The target was the anti-sigma factor antagonist from an unclassified Pseudanabaena.

Target sequence: MSSTIVRELKLSGIFDLNCSSSIDRAATAAIKDGIATLLINMRDVTFMDSRGLRVLVCLLRTLKPHGIGVAVCSLSPQVKVLFEITSMHRLFEIYDRSDGLALDDDAVTSIQLSAA

Starting binder sequence: PPSEMLFFAEVEQSNGDTLFLIIDIELVDGELEIEIEVVLLTGDDEEFFEPAEFDEDATEDEIAEGFPGLSRRNARLVLQAMRAAIRQFRAAQ

The two are predicted to dock like this:
């Protein structure tokens, strides 16, 4: 009975194309574990380029058939601008903070992305 | 000059639907490799189409075949966006 589980994925570093394998593994785990929502915490993401953004869209596409929602939170000012100019707010639920979205600490996974 | 560029396009339609397009253009051995991803927003739902690859001279029919279930009007809009992205890519070379 996993349809209510929110899993938080904490990212840090540079979000670019090199992150695709790590994101794919998180997607595979989310599907295997049958979670309801994957929350992408971007607080410590210092830079994101357009290829990284495409990785996020691919994540949406991959999880949609499995009934798993995707949300993002804690976007830095630079990432917010990228989301605005590409209209990603139309595809993603965006929250200021992760507070109260994850039910407990064992629902949080941390992934270190490429460092500058 | 960059050998690969991504273009994001949003086409809002009068019926309230929105096309989101991601157009990936890469120059490989003197030829353009073009991959397009289409997301169609209808009301409170979104429809993700599998990404598809096209030649620079792709026709509207070829676009429509690449995205089964996409309307002909939307396939024409995709083609127009692809051609605009190609012009921008080549101008940046």

Every structure and binding outcome here was computed, and nothing was measured experimentally.

The first variant, Phe8Glu/Asp45Ser, was predicted to bind far more weakly than the starting binder. Phe8, on the binder's first strand, had packed against target Ser50, Leu53, Thr86 and Met88, while Asp45 had formed a salt bridge with target Lys64. No reliable complex was obtained, possibly because a carboxylate suited the partly hydrophobic patch around Phe8 poorly. The starting design remained the current lead.

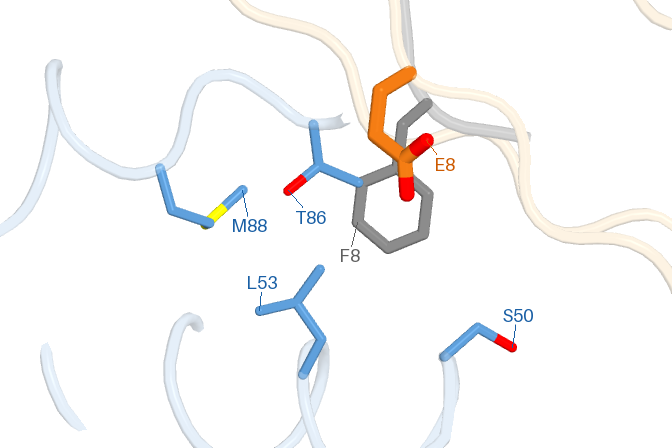
Phe8Glu is shown with target Ser50, Leu53, Thr86 and Met88, with the old side chain gray, the new one orange and target residues blue. The close-ups each come from a single predicted structure, whose polar contacts are dashed; a bond that most other predictions lack is treated as absent in the text.

Phe20Tyr/Val39Leu was predicted to be deleterious. Tyr20 kept the original ring's contacts with target Ser87 and Leu91, and Leu39 packed against target Leu91, which valine had only grazed. Binder Glu10 gained packing on target Ser87, but Asp45 lost its salt bridge to target Lys64. Extra packing was evidently not enough, and the lead stayed.

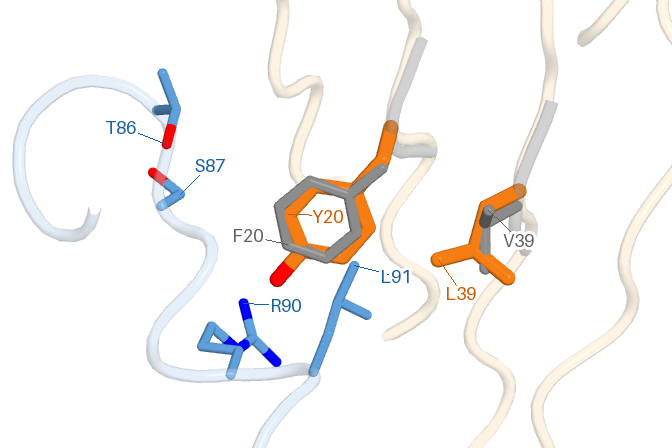
Phe20Tyr/Val39Leu is shown with target Thr86, Ser87, Arg90 and Leu91.

The calculation also disfavored Glu12Trp/Asp24Trp. Glu12 had paired with target Arg90, which Trp12 hardly reached. On the second strand, Asp24's salt bridge to target Arg54 gave way to tryptophan packing against target Arg51 and Arg54. Aromatic bulk appeared to be a poor substitute for negative charge beside these arginines.

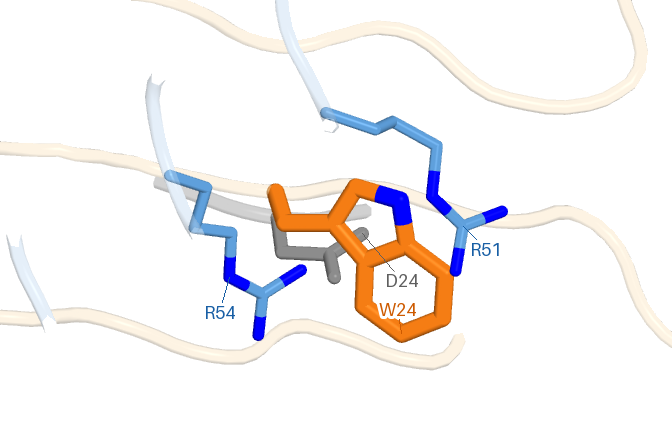
Asp24Trp is drawn beside target Arg51 and Arg54.

With Leu6Tyr/Phe8Ile, predicted binding was much weaker. Leu6 had rested against target Ser50, Arg51 and Arg54, next to Phe8 on the same face of the binder's strand. Enlarging one side chain while shrinking its neighbor may have spoiled the fit, but the complex was too uncertain to show how.

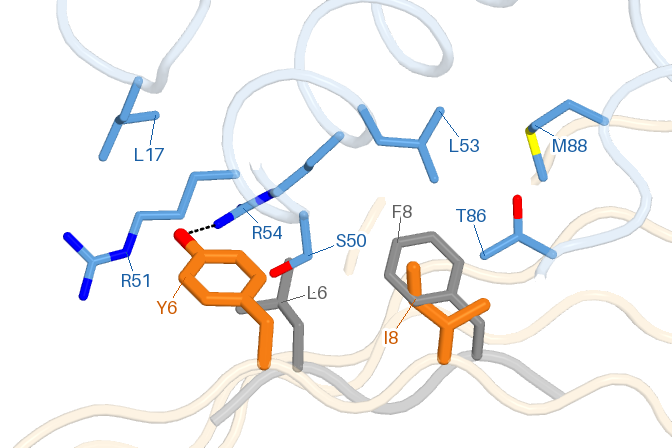
Leu6Tyr/Phe8Ile appears with target Leu17, Ser50, Arg51, Leu53, Arg54, Thr86 and Met88.

Leu6Glu/Phe48Asp was predicted to weaken binding greatly, and the binder could not be placed reliably. Phe48, on the fourth strand, had covered target Leu60, Arg61 and Lys64. Both changed positions had faced basic residues, but arginine and lysine also have long hydrocarbon stems, and nonpolar packing probably mattered more here than added charge.

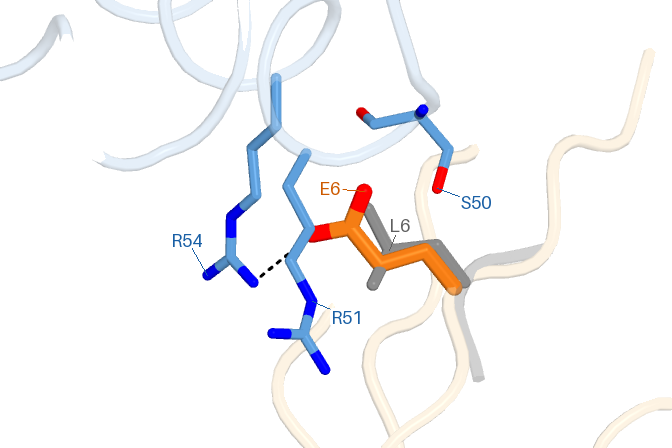
Leu6Glu is shown with target Ser50, Arg51 and Arg54.

Phe8Leu/Asp24Asn was strongly disfavored by the calculation and gave no dependable pose. Although conservative, the changes removed both the ring against target Leu53 and Met88 and the charge paired with target Arg54. Either loss could have been responsible.

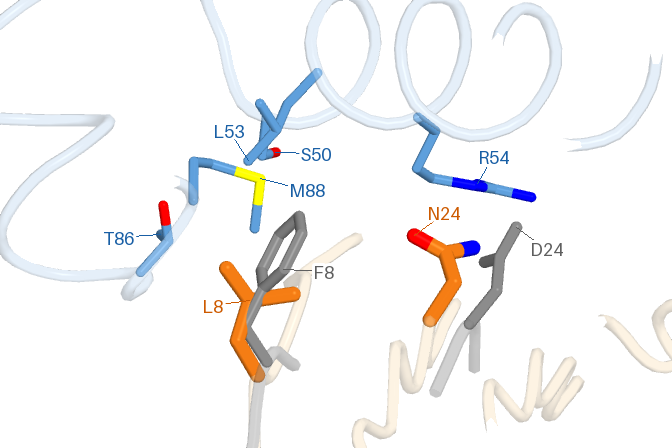
Phe8Leu/Asp24Asn is drawn with target Ser50, Leu53, Arg54, Thr86 and Met88.

Predicted binding was also far weaker for Leu6Asp/Phe8Met. Aspartate offered little to replace leucine's packing along target Arg51 and Arg54, and flexible methionine lacked phenylalanine's flat face. Without a trustworthy complex, these explanations remained inferences.

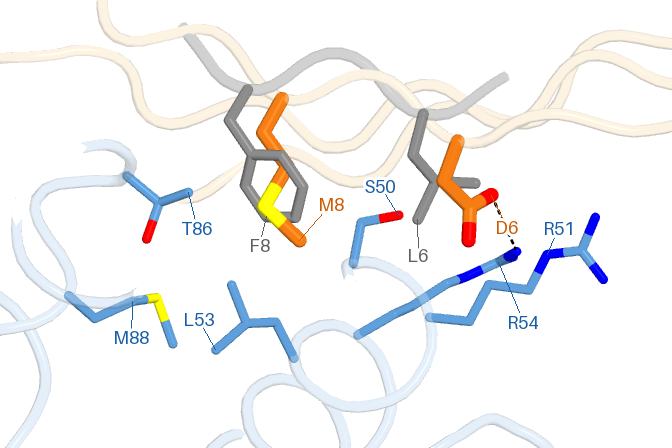
Leu6Asp/Phe8Met appears with target Ser50, Arg51, Leu53, Arg54, Thr86 and Met88.

Leu41Lys/Glu53Leu was predicted to strengthen binding greatly and became the current lead. Leu41, on the third strand, had packed against target Arg90, whereas Lys41 only brushed it. Binder position 53, on the fifth strand, made no consistent target contact before or after. New packing appeared elsewhere, with binder Glu4, Glu10 and Val39 meeting target Arg51, Ser87 and Leu91, respectively. The sheet may have settled more closely onto the target, but the changed residues' own contacts did not explain the gain, and neither could be credited alone.

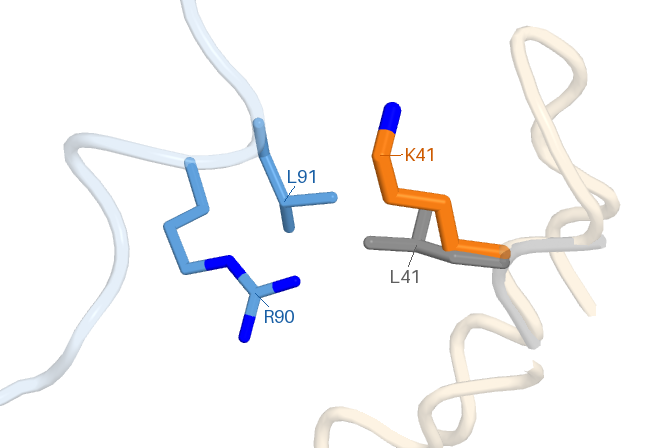
Leu41Lys is shown beside target Arg90 and Leu91.

Made on this new lead, Phe8Ile/Glu10Thr was predicted to weaken binding. Of the target residues that Phe8 had touched, Ile8 retained only Thr86. Thr10 hydrogen-bonded to the backbone of target Thr86, but Glu10's hydrogen bond to target Ser87 and salt bridge to target Arg90 were gone. The shorter, branched side chains probably gave up too much reach, along with a useful charge.

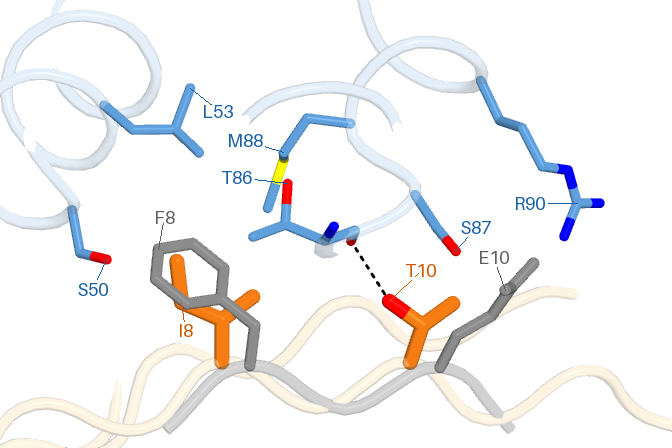
Phe8Ile/Glu10Thr is drawn with target Ser50, Leu53, Thr86, Ser87, Met88 and Arg90.

Glu12Lys/Phe48Leu had weaker predicted binding than the current lead. Lys12 put a positive charge next to target Arg90, turning a salt bridge into likely repulsion. Leu48 still touched target Leu60, Arg61 and Lys64, though with a smaller side chain. Elsewhere, binder Phe8 lost contact with target Met88, and binder Asp24 lost a salt bridge that it made to target Arg51 in the lead.

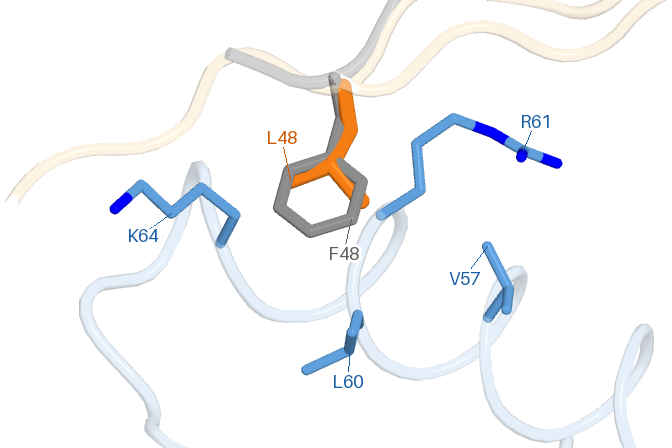
Phe48Leu appears with target Val57, Leu60, Arg61 and Lys64.

Glu37Asp/Glu46Leu was predicted to be beneficial, and both changes were carried forward into the current lead. The shorter Asp37 kept the salt bridge to target Arg54 but not the one to target Arg61. On the fourth strand, Leu46 exchanged glutamate's pairing with target Lys64 for packing against target Leu91. Covering that hydrophobic side chain may have outweighed the lost ion pairs, although neither change was tested alone.

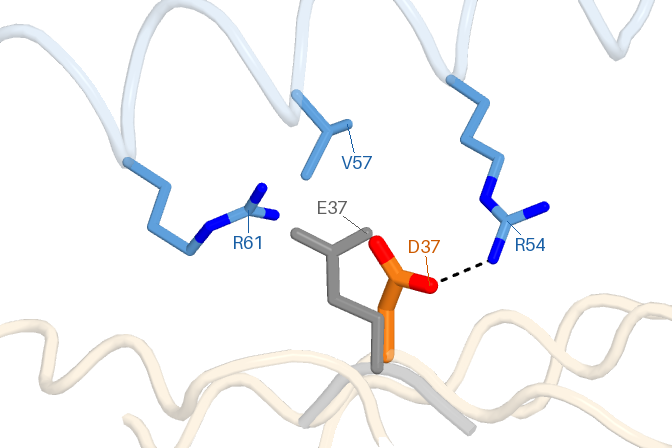
Glu37Asp is shown with target Arg54, Val57 and Arg61.

Asp24Trp/Val39Glu was predicted to be highly deleterious, leaving no reliable bound arrangement. Asp24 had bridged to target Arg51 and Arg54, and Val39 had packed against target Leu91. The variant thus removed an acid from a basic patch and added one at a hydrophobic patch, both plausible penalties.

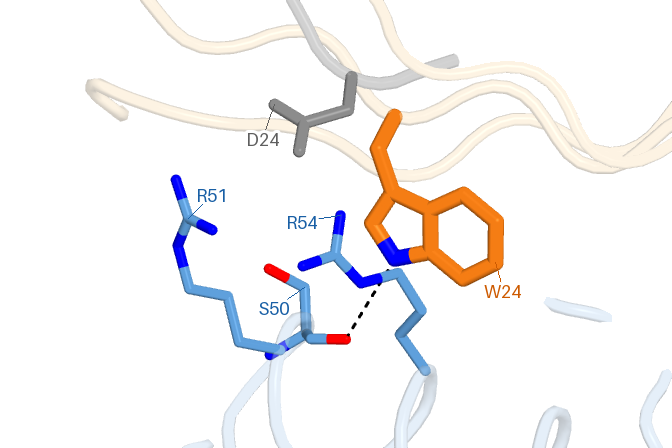
Asp24Trp is drawn with target Ser50, Arg51 and Arg54.

The calculation disfavored Asp37Ser/Glu50Ile. Asp37 had paired with target Arg54, and Glu50, in a binder loop, had only skimmed target Arg61. Neither replacement made steady contact. Binder Asp24 gained packing against target Arg54, but this apparently did not offset the missing salt bridge.

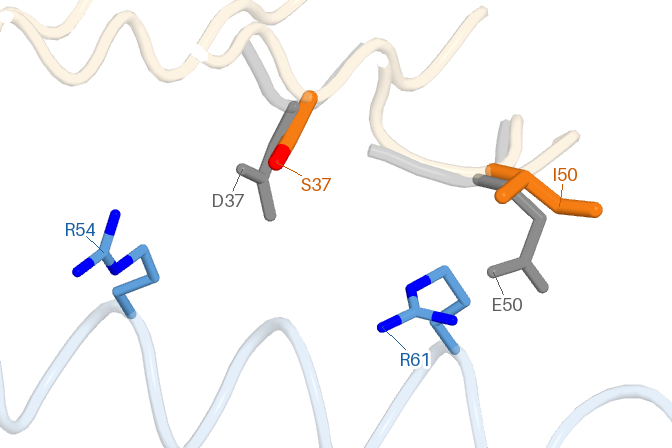
Asp37Ser/Glu50Ile appears beside target Arg54 and Arg61.

For Glu10Gln/Phe48Ile, predicted binding was much weaker. Gln10 hydrogen-bonded to target Ser87 and Arg90 but, being neutral, could not keep the salt bridge. Ile48 touched the same target residues as phenylalanine had, while binder Phe20 lost contact with target Met88. The missing charge and ring may both have mattered, though the modest contact differences did not fully explain so large a drop.

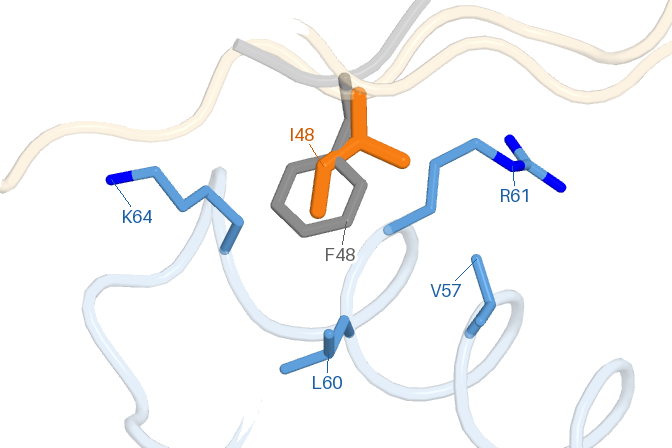
Phe48Ile is shown with target Val57, Leu60, Arg61 and Lys64.

Phe48Trp/Pro51Ile was strongly disfavored by the calculation. Trp48 kept the old contacts and also reached target Val57, Ile51 lay against target Arg61 as proline had, and binder Phe49 gained a backbone hydrogen bond to that arginine. These contacts did not account for the result. Crowding by the larger ring or loss of proline's rigidity in the loop were possible causes.

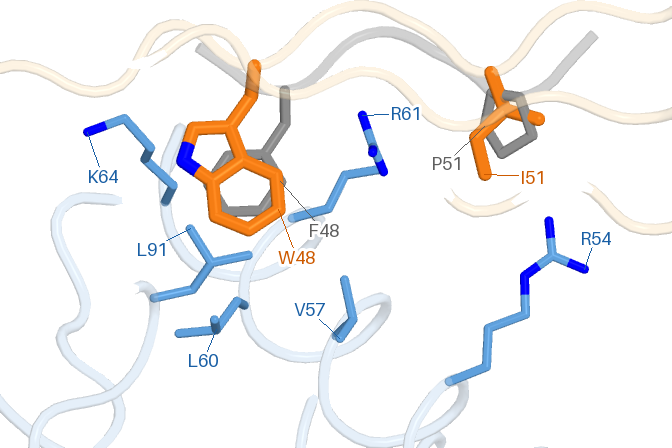
Phe48Trp/Pro51Ile is drawn with target Arg54, Val57, Leu60, Arg61, Lys64 and Leu91.

Leu6Pro/Phe48Ser was predicted to weaken binding severely, and no credible complex emerged. Proline lacks a backbone NH and may have disturbed the strand facing target Ser50, Arg51 and Arg54. Serine was probably too small and polar to replace the ring over target Leu60, Arg61 and Lys64.

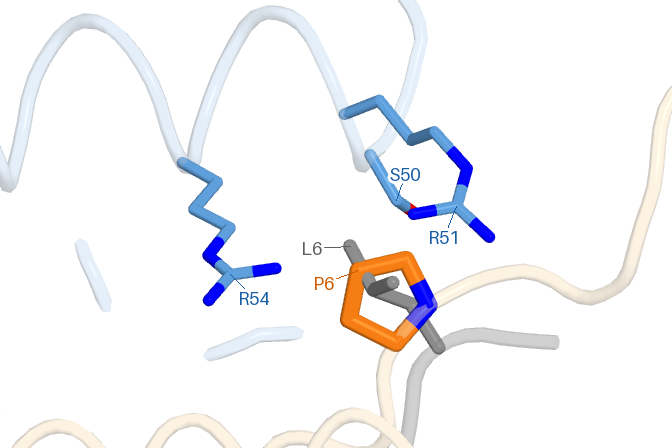
Leu6Pro appears with target Ser50, Arg51 and Arg54.

The best design overall carried Glu37Asp/Leu41Lys/Glu46Leu/Glu53Leu. Its interface was modelled with confidence, and its predicted binding was far stronger than that of the starting binder.

Final binder sequence: PPSEMLFFAEVEQSNGDTLFLIIDIELVDGELEIEIDVVLKTGDDLEFFEPALFDEDATEDEIAEGFPGLSRRNARLVLQAMRAAIRQFRAAQ

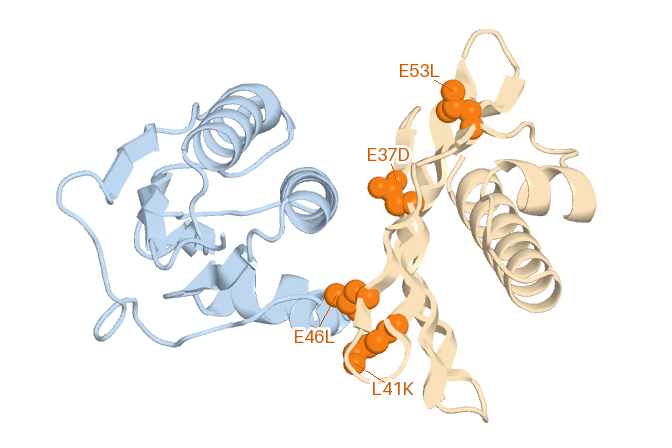
The whole final complex is shown with the target pale blue, the binder pale orange and the side chains that differ from the start as orange spheres.

The predictions favored a binder sheet that met the target's helices with hydrophobic side chains bordered by acids. Binder Leu6, Phe8 and Ile22 covered the target surface from Ser50 to Val57, with Phe8 also reaching target Thr86 and Met88. Binder Phe20, Val39 and Leu46 gathered around target Leu91, while Phe48 and Pro51 lay against target Arg61. Among the binder's acids, Glu4 and Asp24 paired with target Arg51; Asp24, Glu35 and Asp37 with target Arg54; and Glu10 and Glu12 with target Arg90. Binder Lys41 and Leu53 were favored together, for unclear reasons.

The calculation disfavored variants that replaced phenylalanine at binder position 8 or 48, even with another hydrophobic residue, or that replaced Leu6, put acids at hydrophobic packing positions, or removed the negative charge at 10, 12, 24 or 37. Because changes always came in pairs, these preferences for single positions remained inferences. Overall, the predictions favored keeping the target's arginines paired with acids and its nonpolar surface covered, and they did not reward bulk merely for adding contacts.